Side-chain substitutions in a nanobody directed at a YlxR family protein

The site considered here, on a YlxR family protein from Arcanobacterium, poses a problem of mixed chemistry. Charged and small polar side chains lie among a few nonpolar ones, spread over strands, loops and helices, so a binder must bury surface while still satisfying the polar groups it covers. Every statement about binding below rests on a computed assessment of a modelled complex, and neither structures nor outcomes are measured.

Target sequence: MCSSQCAPTREPVRTCVGCREKSTQRALIRLKLVAGQVMADNEGAIPGRGAWIHPVSSCYDIAQKRHAFARAFKTQSADTRAYAHWLNERGSQASTSHEGG

Starting nanobody: QVQLQESGGGLVQAGGSLRLSCAVSGISFPPNMMYWYRQAPGKQRELVAIISKKGKANYADSAKGRFTISRDNTKNTVYLQMDNLKPEDTAVYYCNALQGEWTYWGQGTQVTVSS

Predicted starting complex, target first:
Amino acid sequence: MCSSQCAPTREPVRTCVGCREKSTQRALIRLKLVAGQVMADNEGAIPGRGAWIHPVSSCYDIAQKRHAFARAFKTQSADTRAYAHWLNERGSQASTSHEGG
Amino acid sequence: QVQLQESGGGLVQAGGSLRLSCAVSGISFPPNMMYWYRQAPGKQRELVAIISKKGKANYADSAKGRFTISRDNTKNTVYLQMDNLKPEDTAVYYCNALQGEWTYWGQGTQVTVSS
Repeated sequence: MCSSQCAPTREPVRTCVGCREKSTQRALIRLKLVAGQVMADNEGAIPGRGAWIHPVSSCYDIAQKRHAFARAFKTQSADTRAYAHWLNERGSQASTSHEGG
Repeated sequence: QVQLQESGGGLVQAGGSLRLSCAVSGISFPPNMMYWYRQAPGKQRELVAIISKKGKANYADSAKGRFTISRDNTKNTVYLQMDNLKPEDTAVYYCNALQGEWTYWGQGTQVTVSS
């Protein structure tokens, strides 16, 4: 519970390359292109606006359908399998509690 | 003074359903984006569902097909209908709103799914 009233927080706002909505940077992940592969940029210290996406499968699917990854990095093609794997690993770890460990 | 108040959490058996609500007060127009996050003990807070002012919804894989986010802009309320609940859905669920460059959080509501 907030002490009196939660002070609103000013947060950077970016556009998701998937759904094209403006969203908080907190709700998004920055993408980078490494050797033709799209990857999540977890280190996050790169200046500028970058390419950003909600780390959810629906925004990934939209971005794939619209070729938004290649467009964001100004390339003819971009391999998204590394990012897709990272995204799936996030969901998989969140659901592992039922196995007792 | 903008406030978000979650409700509808509780204890439910696996396979059951819950509907969470998040009422937004102190604002004269609907937020641009509304979010549901969740946080299980010892885990990082994760995004579950997103809904825009126009009602476009997006879901994390763990929620897709089982959860439905919706909003009623006349009541400034967002909902999360959770069906076919599993023990791994056990977490504190947080409502979050974006208006302009300002964000607001609720206090959270506990959802516990027993086997």

Residues are numbered sequentially along each chain, without an antibody numbering scheme. Each variant carries one substitution in the binder and is compared with the reference, the best design up to that point, which is initially the starting nanobody.

Leu98→Tyr, in CDR3, is predicted to be very harmful. The leucine rests against target Ser23 and Thr24, whereas the tyrosine variant cannot be placed on the target with confidence. A rigid phenol ring may be too large for this spot, though no dependable structure is available to show it.

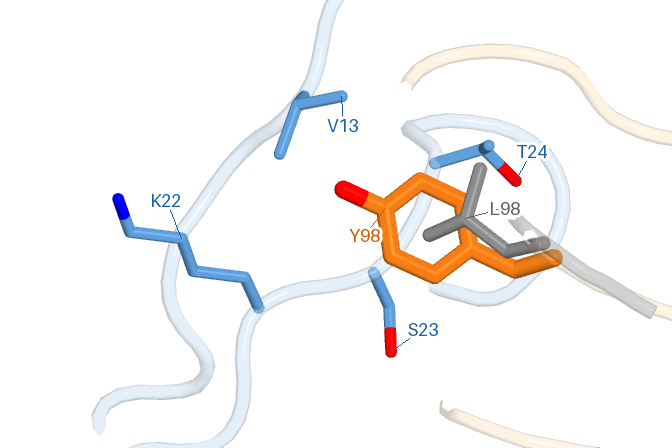
Leu98→Tyr beside target Val13, Lys22, Ser23 and Thr24, with the old side chain gray, the new one orange and target residues blue. Dashes in these pictures mark polar contacts in a single prediction; the text goes by what most predictions agree on, which may be fewer bonds.

Tyr59→Met, in CDR2, is predicted to be helpful, and this variant becomes the reference. The backbone hydrogen bond from position 59 to target Ser58 disappears, and the methionine only grazes target Val56. In CDR3, binder Leu98 gains contact with target Val13, while binder Thr103 loses its packing against target Thr24. These shifts do not clearly explain the improvement.

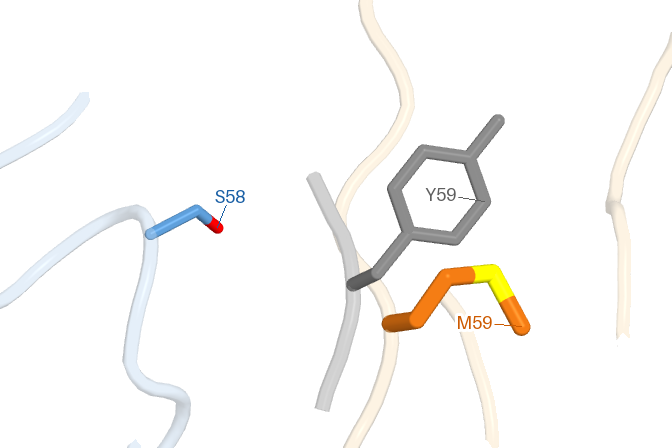
Tyr59→Met with target Ser58.

The prediction for Lys56→Phe, also in CDR2, is that it is harmful. The lysine has no persistent partner, while the phenylalanine lies against target Cys19, Cys59 and Ile62, a seemingly good nonpolar match. Other contacts appear too, including a hydrogen bond from binder Ser52 to target Glu21, although binder Asp61 loses packing against target Ser57. The contacts leave the decline unexplained, and show that touching more of the target need not improve a design.

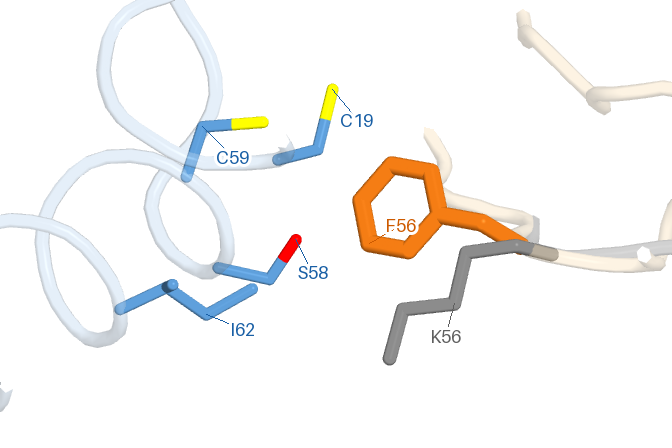
Lys56→Phe with target Cys19, Ser58, Cys59 and Ile62.

Ser52→Tyr is predicted to be harmful. This CDR2 serine sits against target Glu21; the tyrosine keeps that contact and reaches target Cys19. A few contacts form elsewhere, but binder Asp61 again loses packing against target Ser57. One possibility is that a large side chain here disturbs the way CDR2 settles on the target.

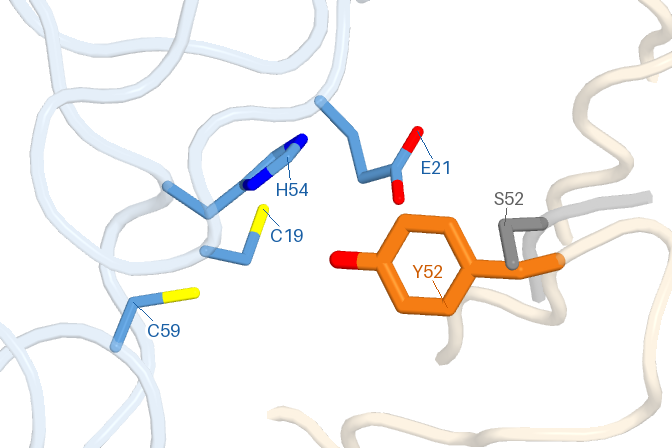
Ser52→Tyr with target Cys19, Glu21, His54 and Cys59.

Ile50→Phe is predicted to be helpful and joins Met59 in the reference. The isoleucine, in CDR2, touches only target His54, whereas the phenylalanine covers both His54 and Val56. Binder Tyr37, in the framework, also comes to lie against target Arg26. A broad, flat ring plausibly suits the surface formed by an imidazole and a neighbouring valine.

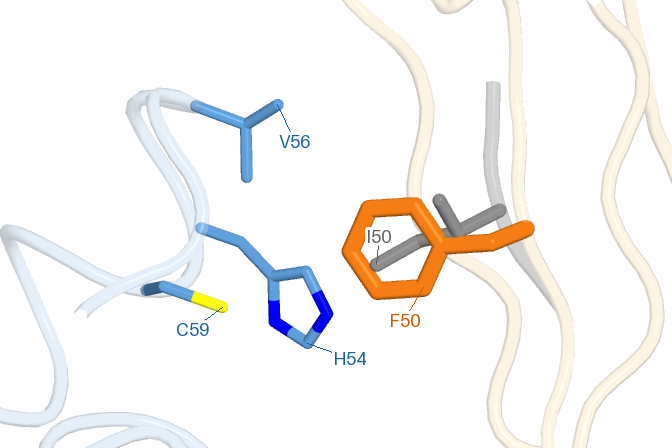
Ile50→Phe with target His54, Val56 and Cys59.

In CDR3, Trp102→Tyr is predicted to be harmless but brings no gain, so the reference stands. The tryptophan lies along target Pro8, Thr9 and Arg10. The smaller ring keeps Pro8 and Arg10, and binder Thr103 gives up one hydrogen bond to target Thr9. The full breadth of the indole appears unnecessary.

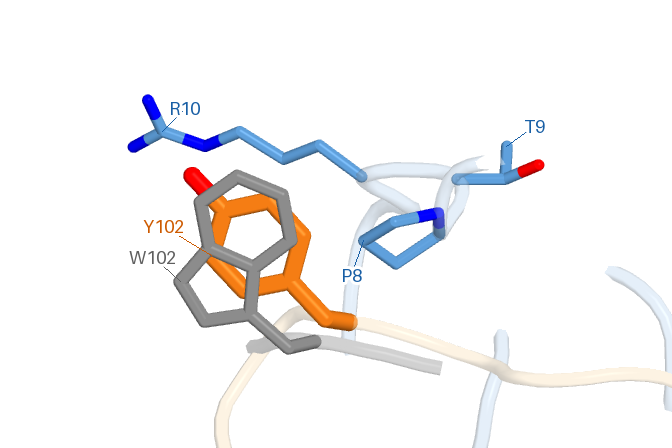
Trp102→Tyr with target Pro8, Thr9 and Arg10.

Ser52→Lys is predicted to be severely harmful. A positive charge might seem a natural partner for target Glu21, which the serine touches, yet the modelling finds no reliable arrangement of the complex. As with tyrosine, the extra size may be the difficulty.

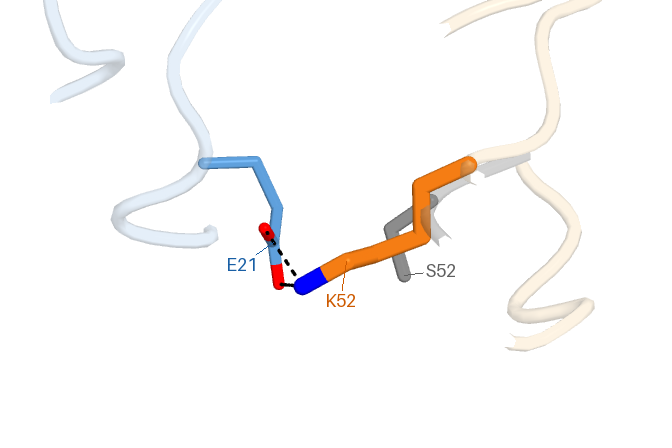
Ser52→Lys with target Glu21.

Tyr104→Arg is predicted to be neutral and is not carried forward. Both side chains rest against target Pro8, and binder Thr103 again loses a hydrogen bond to target Thr9 at no evident cost. The aliphatic stem of arginine can presumably cover the proline about as well as a ring does.

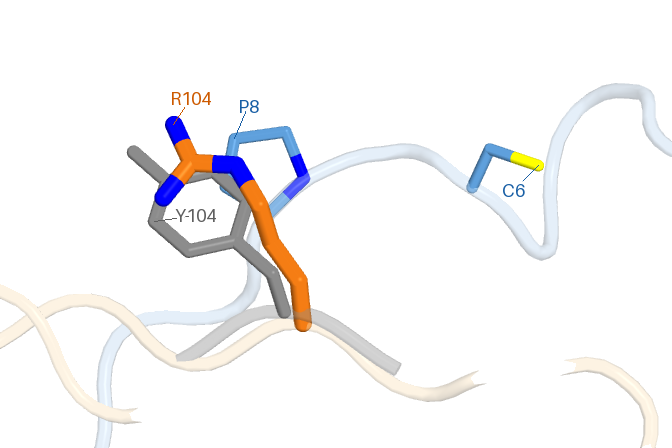
Tyr104→Arg with target Cys6 and Pro8.

Leu98→Phe is predicted to be strongly harmful. The ring keeps the leucine's contacts with target Val13, Ser23 and Thr24 and adds Lys22. Around it, however, binder Tyr35 loses its hydrogen bond to the backbone of target Thr24, binder Thr103 loses one to the backbone of target Thr9, and binder Tyr37 leaves target Arg26. Together with the tyrosine result, this suggests that an aromatic ring at position 98 crowds the surrounding interface.

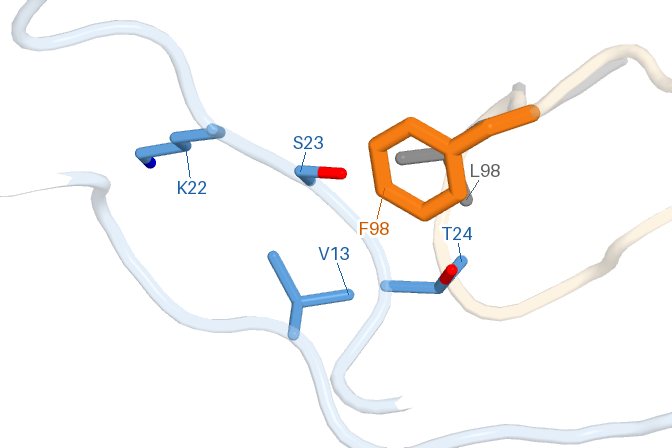
Leu98→Phe with target Val13, Lys22, Ser23 and Thr24.

In CDR1, Met33→Tyr is predicted to be very harmful. The methionine lies against target Glu21, but with tyrosine the binder has no trustworthy placement. A flexible chain can probably adapt to this space in a way that a bulky ring cannot.

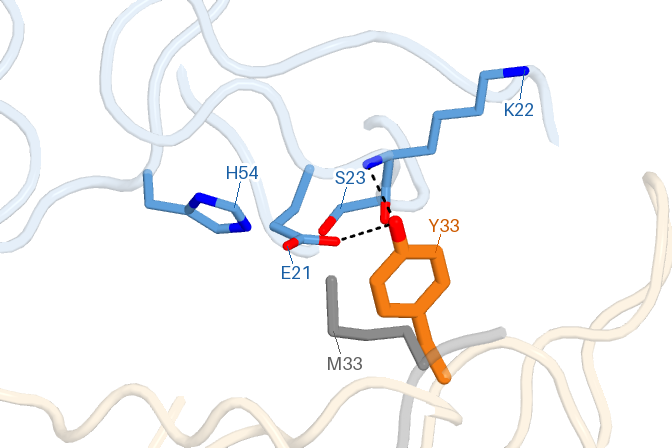
Met33→Tyr with target Glu21, Lys22, Ser23 and His54.

Tyr35→Asn, also in CDR1, is predicted to be harmful by a wide margin. The tyrosine hydrogen-bonds to target Ser23 and to the backbone of Thr24, and packs against Ala27. The asparagine makes no lasting contact with the target. Its amide can form hydrogen bonds, but the side chain is probably too short to reach these partners.

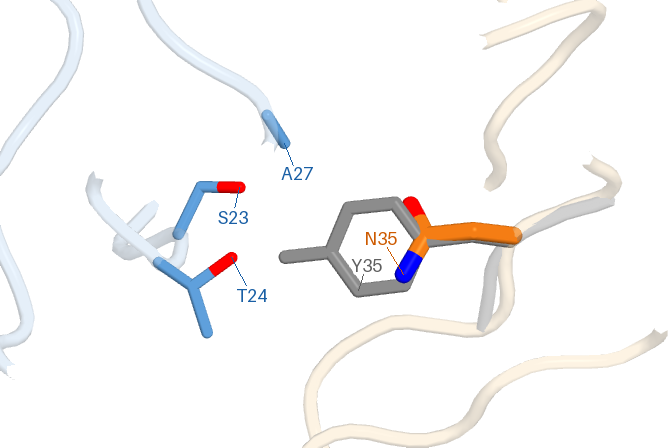
Tyr35→Asn with target Ser23, Thr24 and Ala27.

Met33→Leu is predicted to be harmless, leaving the reference as it is. The leucine keeps the contact with target Glu21 and adds Ser23, while binder Lys64 gains a hydrogen bond to target Ser57. Set beside the tyrosine variant, this suggests that position 33 accepts a medium-sized nonpolar side chain and does not specifically need methionine.

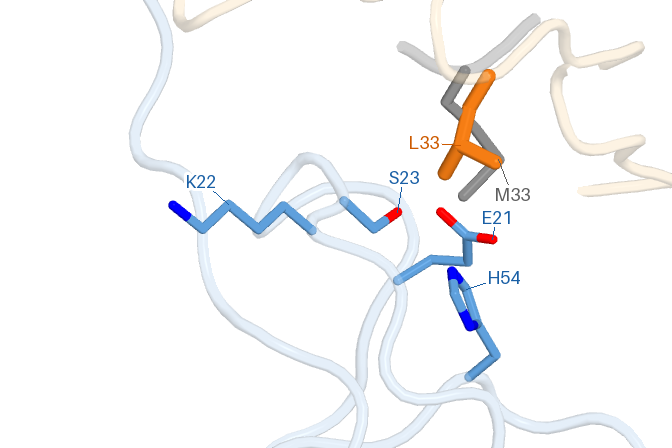
Met33→Leu with target Glu21, Lys22, Ser23 and His54.

The CDR3 substitution Thr103→Pro is predicted to be severely harmful. The threonine pairs backbone to backbone with target Thr9, makes further hydrogen bonds to Thr9 and Glu11, and packs against Glu11. The proline variant yields no dependable model of the complex. Proline has neither a backbone NH nor a hydroxyl, and it restricts the chain's conformation, so it probably disrupts this strand-like pairing.

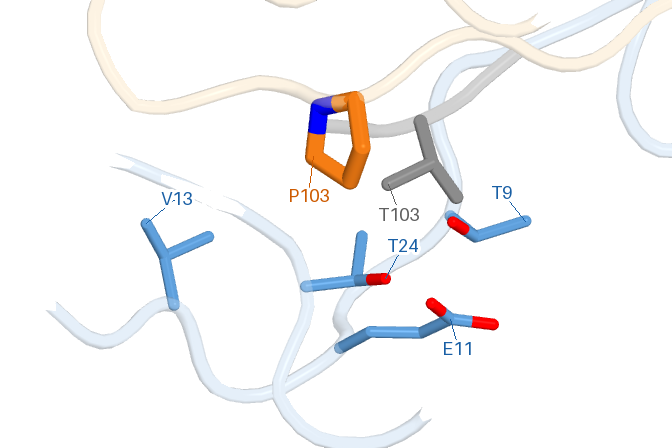
Thr103→Pro with target Thr9, Glu11, Val13 and Thr24.

Asn58→Gly, in CDR2, is predicted to be helpful and enters the reference alongside Phe50 and Met59. The asparagine's hydrogen bond to target Ser58 is lost, and the glycine only brushes target Val56 and Ser58. Its neighbours gain instead: binder Phe50 reaches target Cys59, binder Leu47 meets target Ala27, and binder Lys56 hydrogen-bonds to the backbone of target Cys19. Removing the side chain may let this face of the nanobody settle closer.

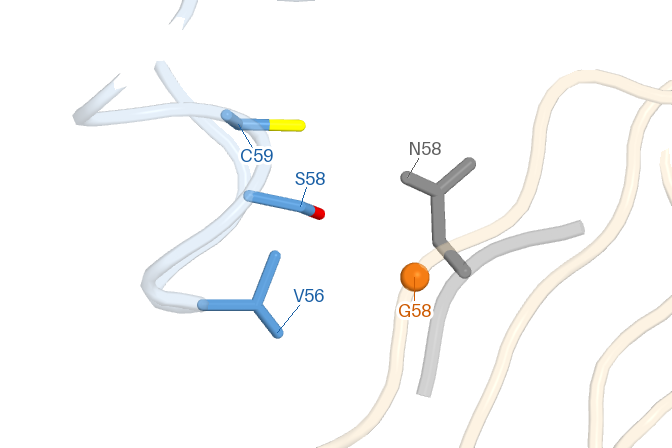
Asn58→Gly with target Val56, Ser58 and Cys59.

Lys54→Ser is predicted to be neutral and is not retained. The CDR2 lysine makes only marginal contact with target Glu21, whereas the serine forms a hydrogen bond to it. That bond may do little more than replace one to water.

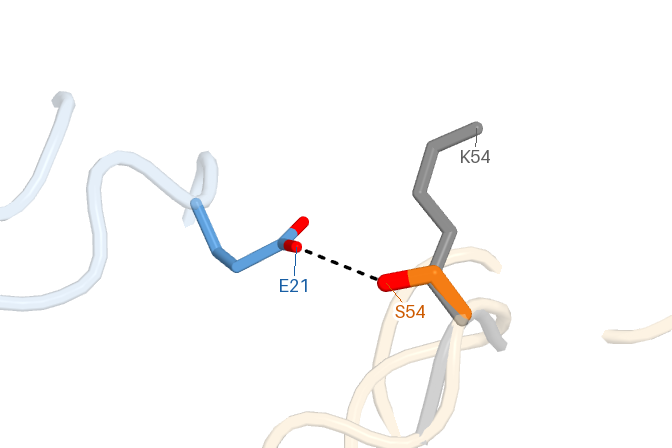
Lys54→Ser with target Glu21.

Trp102→Glu is predicted to be harmless, though no better than the reference. Of the tryptophan's contacts with target Pro8, Thr9 and Arg10, only Pro8 remains, and no salt bridge to Arg10 appears. Since tyrosine and glutamate both serve, the side chain here seems to contribute little.

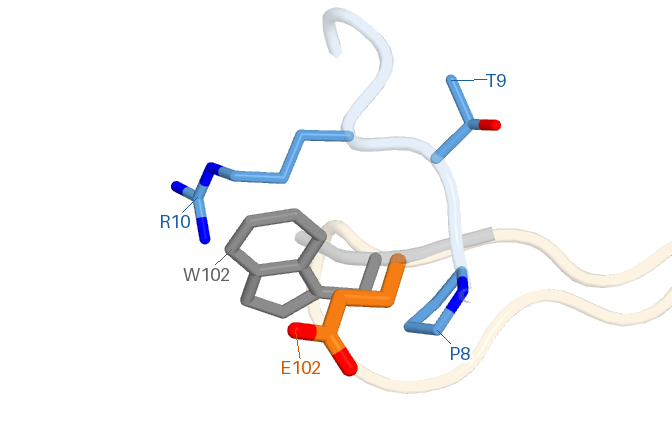
Trp102→Glu with target Pro8, Thr9 and Arg10.

Ser52→Arg is predicted to be harmful. The arginine keeps the serine's packing against target Glu21 and adds a salt bridge to it. However, binder Lys56 loses its own packing against that glutamate and its hydrogen bond to the backbone of target Cys19, and binder Phe50 loses target Cys59. Tyrosine, lysine and arginine all fare worse than serine, which points to limited room regardless of charge.

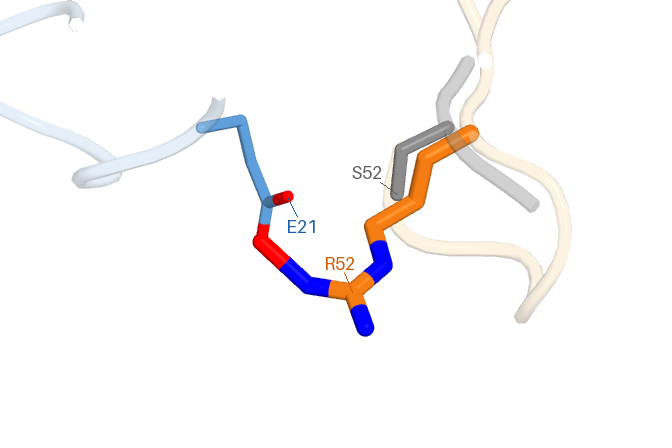
Ser52→Arg with target Glu21.

Leu98→Phe, now made in the reference containing Gly58, is predicted to be harmful, though less so than before. The ring keeps target Val13 and Thr24 but exchanges Ser23 for Lys22, and binder Tyr35 loses packing against target Thr24. In both backgrounds the phenylalanine disturbs Tyr35, consistent with crowding.

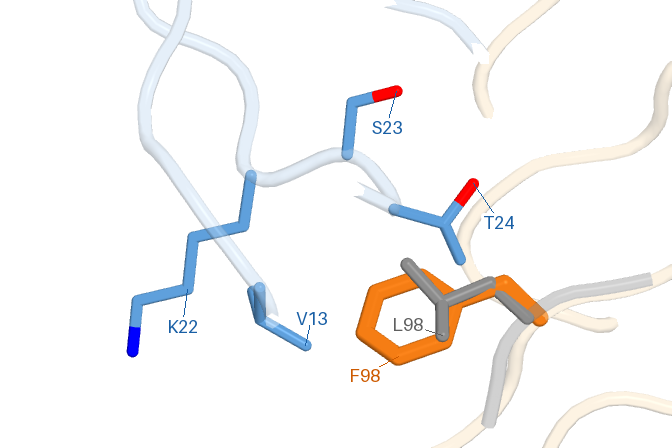
Leu98→Phe with target Val13, Lys22, Ser23 and Thr24.

The best design overall combines Tyr59→Met, Ile50→Phe and Asn58→Gly, all in CDR2. It is predicted to be far better than the starting nanobody, and its interface is modelled with confidence.

Final nanobody: QVQLQESGGGLVQAGGSLRLSCAVSGISFPPNMMYWYRQAPGKQRELVAFISKKGKAGMADSAKGRFTISRDNTKNTVYLQMDNLKPEDTAVYYCNALQGEWTYWGQGTQVTVSS

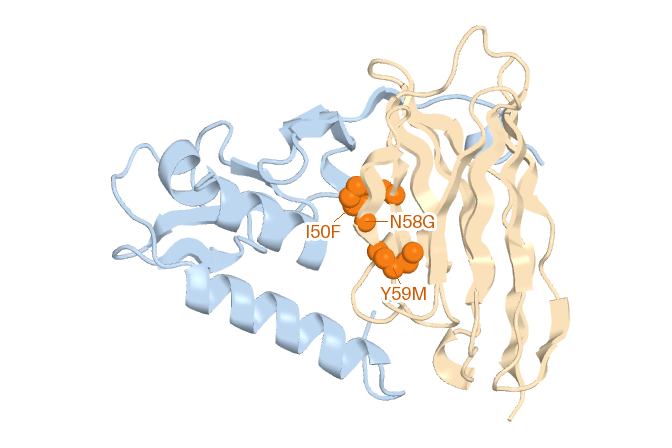
The whole final complex, with the target pale blue, the binder pale orange and the side chains that differ from the start as orange spheres.

For this target, the predictions favor a binder that preserves two polar anchors. Binder Thr103, with Glu101, pairs along the target strand from Thr9 to Glu11, and binder Tyr35 supplies the reach and hydroxyl to engage target Ser23 and Thr24. Nearby, they favor leucine at binder position 98, against target Val13, Ser23 and Thr24, and methionine or leucine at 33, against target Glu21. In CDR2 they favor phenylalanine at 50 over target His54, Val56 and Cys59, glycine at 58, methionine at 59 and a small serine at 52. Lysine is preferred to phenylalanine at 56, and in the final model it forms a salt bridge with target Glu21. Binder positions 54, 102 and 104 tolerate the changes tried. The predictions weigh against aromatic rings at 33 and 98, large side chains at 52, a short one at 35 and proline at 103, and against adding a contact or salt bridge at the expense of the neighbouring residues' fit.